Side-chain edits to a nanobody against a DUF6922 protein

The target is a DUF6922 domain-containing protein from Bacteroidota, possibly just one domain of it: MDLPIRKELFWDINAAELDPVKHRRLIIERVFSLGTLDELRVILQFYGKEIIREEIMKVGYLDPKTFSFVVSYLKIPKTKMTCYIRKQLRPQHWT

The starting binder is a nanobody, numbered sequentially rather than by an antibody scheme: QVQLVESGGGSVQAGGSLRLSCAASGSTSSILAKAWFRQAPGKGREGVAVIFLGRTYYDAVKGRFTISQDNAKNTLYLQMNSLKPEDTAMYYCAASADPSVLFGIFRSKYYQYWGQGTQVTVSS

Computed backbone of the complex, before any changes:
Amino acid sequence: MDLPIRKELFWDINAAELDPVKHRRLIIERVFSLGTLDELRVILQFYGKEIIREEIMKVGYLDPKTFSFVVSYLKIPKTKMTCYIRKQLRPQHWT
Amino acid sequence: QVQLVESGGGSVQAGGSLRLSCAASGSTSSILAKAWFRQAPGKGREGVAVIFLGRTYYDAVKGRFTISQDNAKNTLYLQMNSLKPEDTAMYYCAASADPSVLFGIFRSKYYQYWGQGTQVTVSS
Repeated sequence: MDLPIRKELFWDINAAELDPVKHRRLIIERVFSLGTLDELRVILQFYGKEIIREEIMKVGYLDPKTFSFVVSYLKIPKTKMTCYIRKQLRPQHWT
Repeated sequence: QVQLVESGGGSVQAGGSLRLSCAASGSTSSILAKAWFRQAPGKGREGVAVIFLGRTYYDAVKGRFTISQDNAKNTLYLQMNSLKPEDTAMYYCAASADPSVLFGIFRSKYYQYWGQGTQVTVSS
């Protein structure tokens, strides 16, 4: 992968198979959740806001801090975020 | 809505150490960046150390200063070691709720909340 993103973020994929087009949702998710500021700036420049907006809305889980940043920066209503919808639909268990 | 109060400043000889504290109160859940800035006489405010999205970033003082936080106490710290006379400045705690801070985490214009400052004086 030609992007200056640490390979350590992608422990579950062979580095030779990591492709910025094929794996864009994974790359966006991992950099937003675990990336450095410089890595975040790289994907914002490479993908652009619109592609990132579309992909991040489909991510199944974001930690609360990353979720808050994403909603604020990309101006996404919480109700359009898959990770938010899935959290609201999960039953609360008393046990 | 966010109030910041610094403490821990003072006078110290070159080579010494100080630990600054910044107590935060109010609506802190929207804060994206927390920072220490400093301003020497006749100069602008310059960013020293920042916590942004749980990661630390340093400007010209890397290796001598350590930023940290205690979320349970809503407190930000700056540990300053190996102090030099050029570290003499008014030190400010700052916080940002503006996601545009990602474009300039060391730039004062992206920070909305400021403490009153605490003076650090390092004598030779």

The target's site is mostly helical. It offers hydrophobic side chains, including Leu37, Leu40, Leu44, Phe69 and Tyr73, alongside polar ones such as Asp38, Arg41 and Gln45. All structures and outcomes here are computed, and none is measured. Each trial makes one edit to the running best, initially the starting binder.

Q: The binder's Leu53, in CDR2, rests on the target's Phe69. What does Leu53→Asp do?

A: Predicted affinity is far lower, and no reliable pose emerges. A carboxylate is probably costly to bury against an aromatic ring.

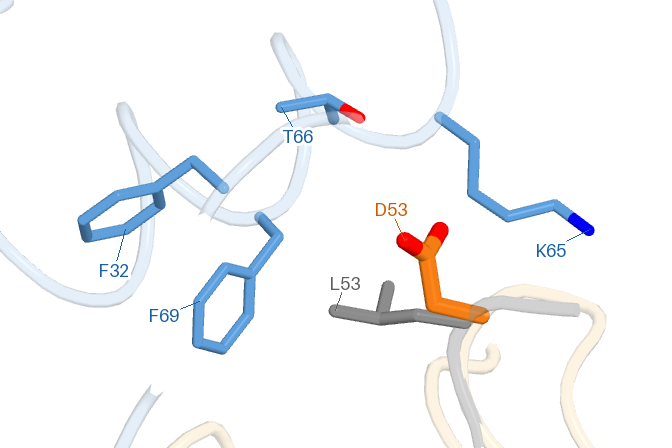
Leu53→Asp overlaid on the earlier pose near target Lys65, Thr66 and Phe69, with the old side chain gray, the new one orange and target residues blue. The close-ups each come from a single predicted structure, whose polar contacts are dashed; the text follows the consensus of the predictions, so the two can differ.

Q: Leu102, in CDR3, touches the target's Leu44, Phe69 and Tyr73, and its backbone hydrogen-bonds to Arg41. What about Leu102→Tyr?

A: The predicted effect is strongly negative, with no dependable placement of the binder. The ring may be too bulky for this spot.

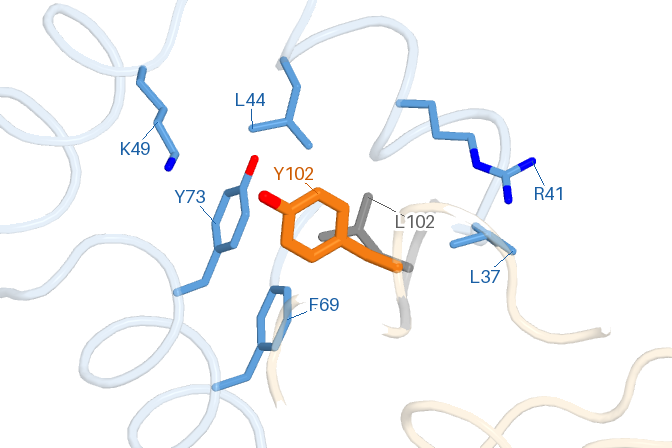
Leu102→Tyr overlaid on the earlier pose, near target Arg41, Leu44, Phe69 and Tyr73.

Q: With the same leucine and the same neighbors, how does Leu102→Ile fare?

A: It is far superior by the score and becomes the running best. Isoleucine keeps the bond to target Arg41 and the contacts with Leu44 and Phe69, trading Tyr73 for Leu37 and Leu40. The binder's Phe103 also gains Arg41 and Leu44. Branching nearer the backbone seems to suit this hydrophobic patch.

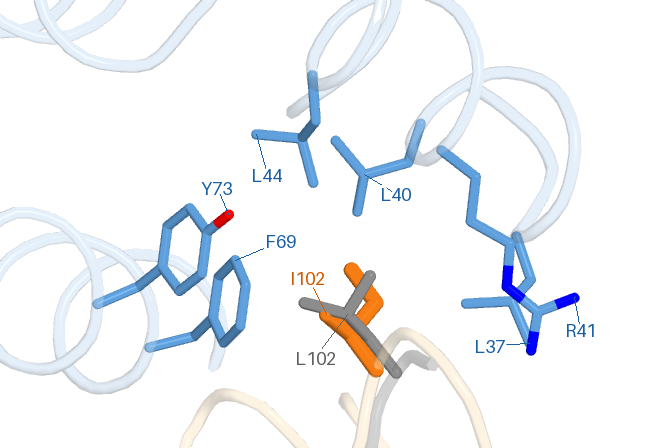
Leu102→Ile among target Leu37, Leu40, Leu44 and Phe69.

Q: Phe52, in CDR2, lies against the target's Leu37 and Phe69. What follows from Phe52→His?

A: The edit is predicted to impair binding severely, leaving the pose uncertain. A polar ring is likely a poor partner for two oily side chains.

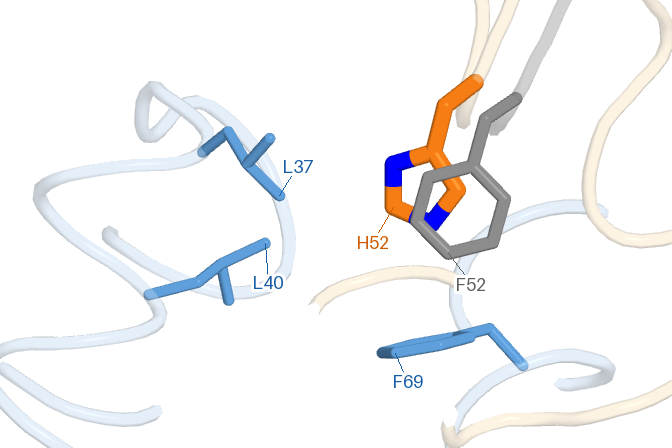
Phe52→His near target Leu37, Leu40 and Phe69.

Q: And Phe52→Met, between those same two target residues?

A: This variant is expected to be a much weaker binder, again without a trustworthy pose. Hydrophobicity alone appears insufficient, perhaps because methionine is slender and flexible.

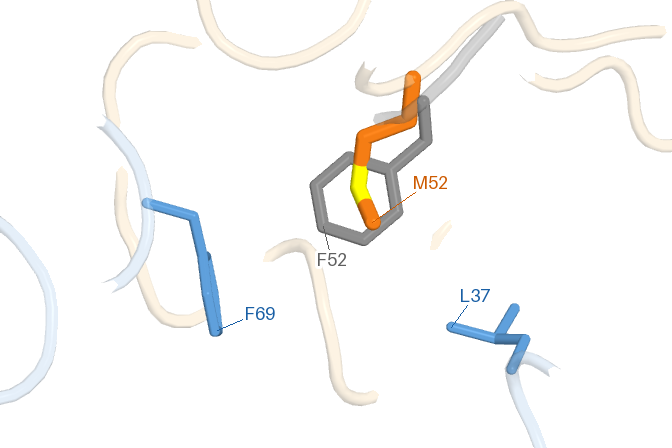
Phe52→Met overlaid on the earlier pose, beside target Leu37 and Phe69.

Q: Pro99, in CDR3, meets the target's Phe69, Ser72 and Tyr73. What happens with Pro99→Tyr?

A: The result is far inferior by the score. The pose shifts, and tyrosine touches target Leu44, Lys49 and Tyr73, making a backbone hydrogen bond with the last. The binder's Ile102 loses Phe69. Proline's compact, rigid ring probably helps seat the loop.

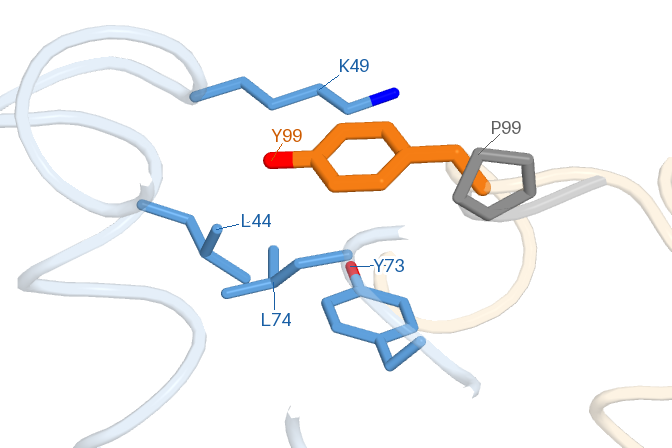
Pro99→Tyr near target Leu44, Lys49 and Tyr73, with the old binder overlaid on the new pose.

Q: Ile105, also in CDR3, touches the target's Leu37. What does Ile105→Leu bring?

A: Predicted affinity drops sharply. Leucine still touches Leu37, so the contacts do not explain the loss.

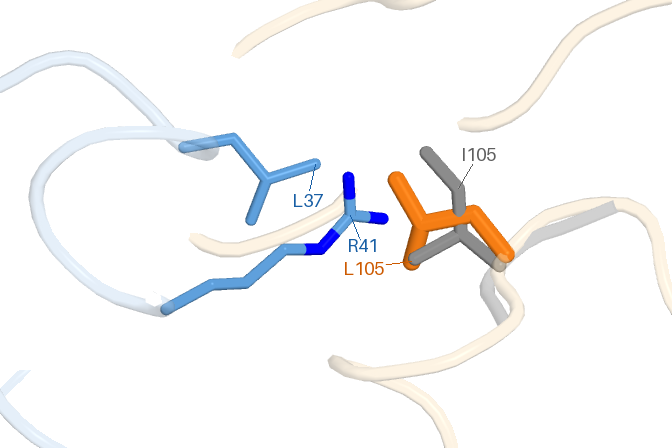
Ile105→Leu near target Leu37 and Arg41.

Q: Tyr57, in CDR2, also leans on the target's Leu37. How does Tyr57→Gln do?

A: It is predicted to improve binding and is carried forward. Glutamine keeps Leu37 and adds a hydrogen bond to target Arg41, although the binder's Ile102 and Ile105 give up some packing. The benefit could come from that bond or simply from shedding a bulky ring.

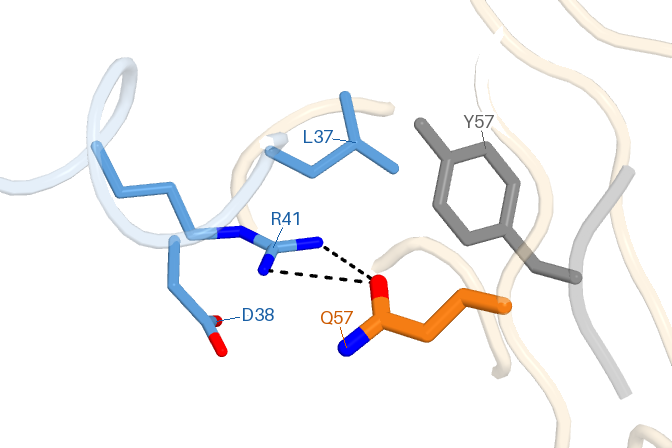
Tyr57→Gln beside target Leu37, Asp38 and Arg41.

Q: Phe103, in CDR3, covers the target's Arg41, Leu44, Gln45 and Tyr73. What comes of Phe103→Ala?

A: The predicted effect is negative. Alanine makes no lasting contact with the target, presumably because a methyl group cannot reach the surface the ring covers.

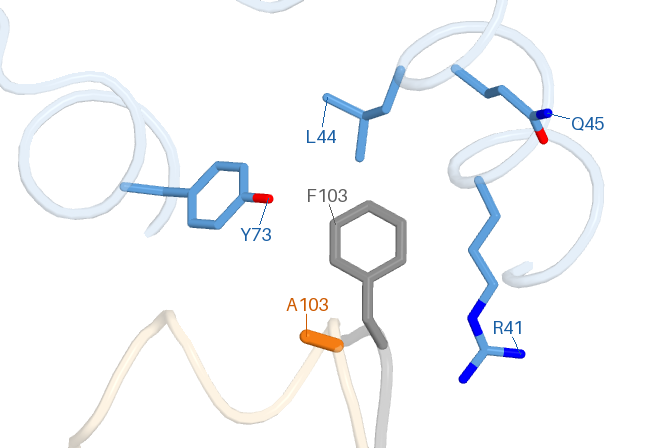
Phe103→Ala facing target Arg41, Leu44, Gln45 and Tyr73.

Q: The binder's Leu32, in CDR1, contacts the target's Ser68 and Phe69. What about Leu32→Phe?

A: This design is expected to be a stronger binder and takes over as the running best. The ring keeps both contacts and extends to target Ser72, probably covering more of the helix. Elsewhere, the binder's Gln57 gains a hydrogen bond to Asp38, and Ile102 regains Leu37.

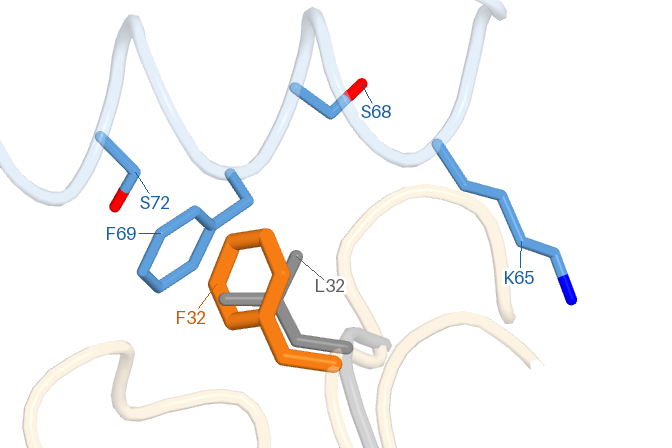
Leu32→Phe against target Ser68, Phe69 and Ser72.

Q: Ile102 now touches the target's Leu37, Leu40, Arg41 and Phe69. What does Ile102→Trp do?

A: Predicted affinity is much lower. Tryptophan keeps target Arg41 and Phe69, reaches Leu44 and hydrogen-bonds to Tyr73, but leaves Leu37 and Leu40. The binder's Pro99 and Phe103 both lose contacts, suggesting that the large ring crowds its own loop.

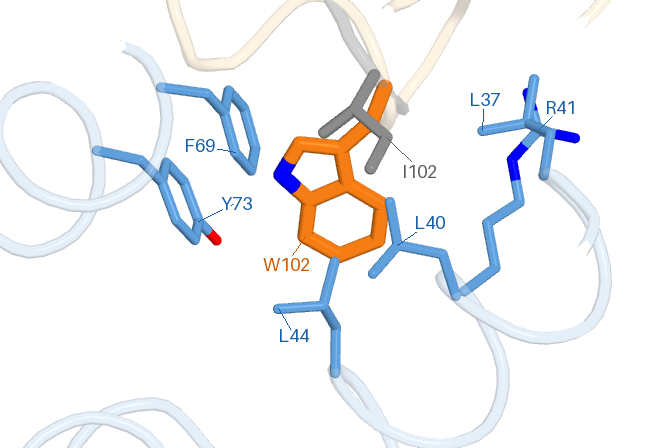
Ile102→Trp among target Leu37, Leu40, Arg41, Leu44, Phe69 and Tyr73.

Q: Gln57 touches the target's Leu37 and hydrogen-bonds to Asp38 and Arg41. How does Gln57→Ile compare?

A: The two are about level by the score, so glutamine stays. Isoleucine retains only the Leu37 contact. The hydrogen bonds therefore look dispensable, and glutamine's advantage over tyrosine may owe more to size than to polarity.

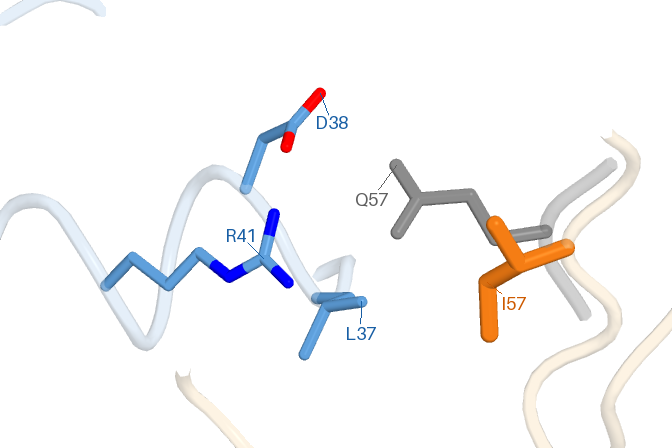
Gln57→Ile near target Leu37, Asp38 and Arg41.

Q: Phe52 still lies against the target's Leu37 and Phe69. What follows from Phe52→Leu?

A: Predicted affinity is essentially unchanged, and phenylalanine is kept. Leucine holds target Leu37 but not Phe69, while the binder's Ile31 gains a backbone hydrogen bond with Lys65. A ring seems optional here. Leucine may supply a firmer nonpolar shape than methionine, though the two are tested in different backgrounds.

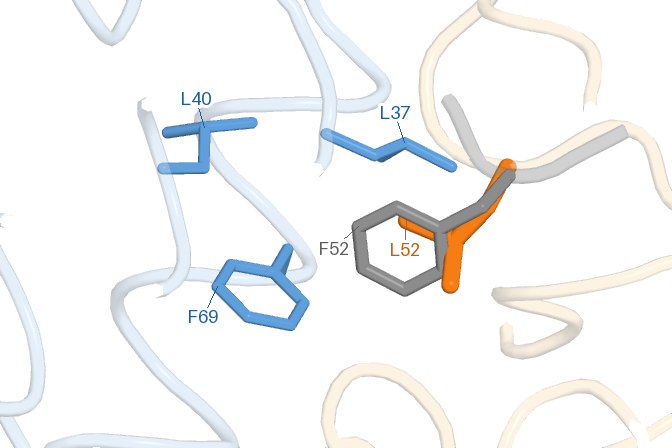
Phe52→Leu near target Leu37, Leu40 and Phe69.

Q: Arg55, in CDR2, hydrogen-bonds to the backbone of the target's Val31, Phe32 and Gly35, and touches Leu37. What happens with Arg55→Thr?

A: The edit is predicted to impair binding greatly. Threonine makes no persistent target contact, and the binder's Gln57 loses both hydrogen bonds. It is probably too short to reach the backbone carbonyls at the helix end.

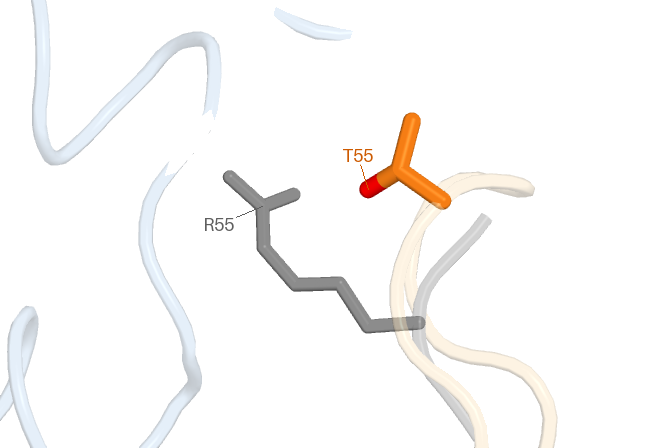
Arg55→Thr with the old binder overlaid on the new pose, and no target residue close enough to draw.

Q: How does Arg55→Lys fare against that same stretch of target backbone?

A: It is inferior by the score, though less so than threonine. Lysine bonds to the backbone of target Phe32 and Gly35 and lies along Gly35, Thr36, Leu37 and Leu40, but misses Val31. Length and charge seem to help, while arginine's forked tip can likely serve more carbonyls at once.

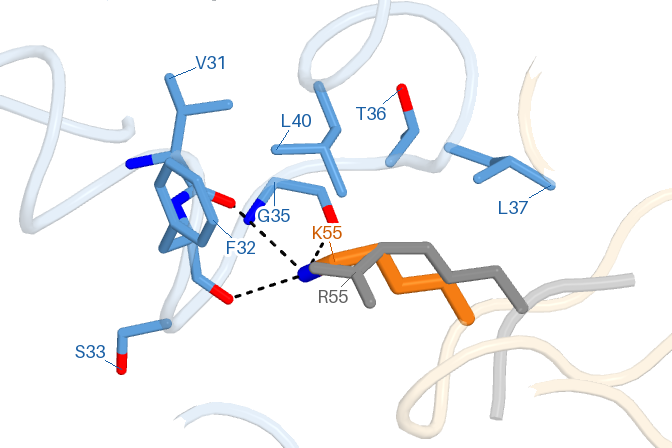
Arg55→Lys near target Val31, Phe32, Gly35 and Leu37.

Q: Ile102 sits against the target's Leu37, Leu40, Arg41 and Phe69. What does Ile102→Tyr bring?

A: The predicted effect is heavily negative. Like tryptophan, tyrosine hydrogen-bonds to target Tyr73 and reaches Leu44 while abandoning Leu37 and Leu40. The binder's Gln57 loses its hydrogen bonds too. Large rings appear to fit this position poorly, whatever bonds they add.

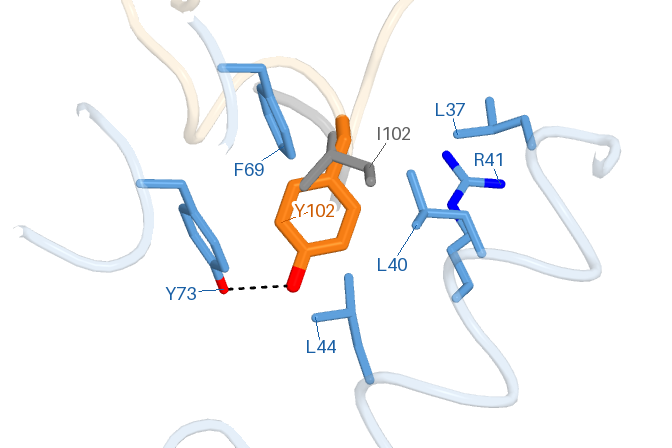
Ile102→Tyr among target Leu37, Leu40, Arg41, Leu44, Phe69 and Tyr73.

The overall best carries Leu32→Phe/Tyr57→Gln/Leu102→Ile, is far superior to the start by the score, and has a confidently predicted interface: QVQLVESGGGSVQAGGSLRLSCAASGSTSSIFAKAWFRQAPGKGREGVAVIFLGRTQYDAVKGRFTISQDNAKNTLYLQMNSLKPEDTAMYYCAASADPSVIFGIFRSKYYQYWGQGTQVTVSS

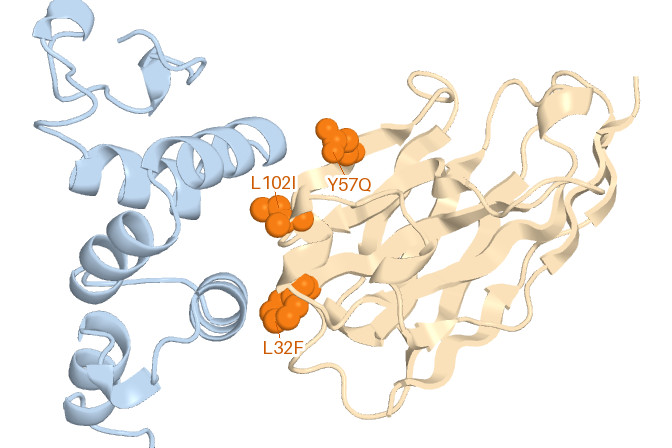
The final complex, with the target pale blue, the binder pale orange and the changed side chains as orange spheres.

For this target, the predictions favor well-fitted hydrophobic packing around its Leu37 and Phe69. On the binder, that means isoleucine at 102, phenylalanine at 32, phenylalanine or leucine at 52, and leucine at 53, supported by Pro99, Ile105 and the broad ring of Phe103. Arginine at 55 is the preferred partner for the target's exposed backbone, while 57 accepts either glutamine or isoleucine.

The predictions argue against large aromatics at binder position 102, tyrosine at 99, aspartate at 53, histidine or methionine at 52, and trimming the side chains at 55 or 103. Even swapping leucine and isoleucine matters greatly at 102 and 105, so shape deserves as much attention as chemistry.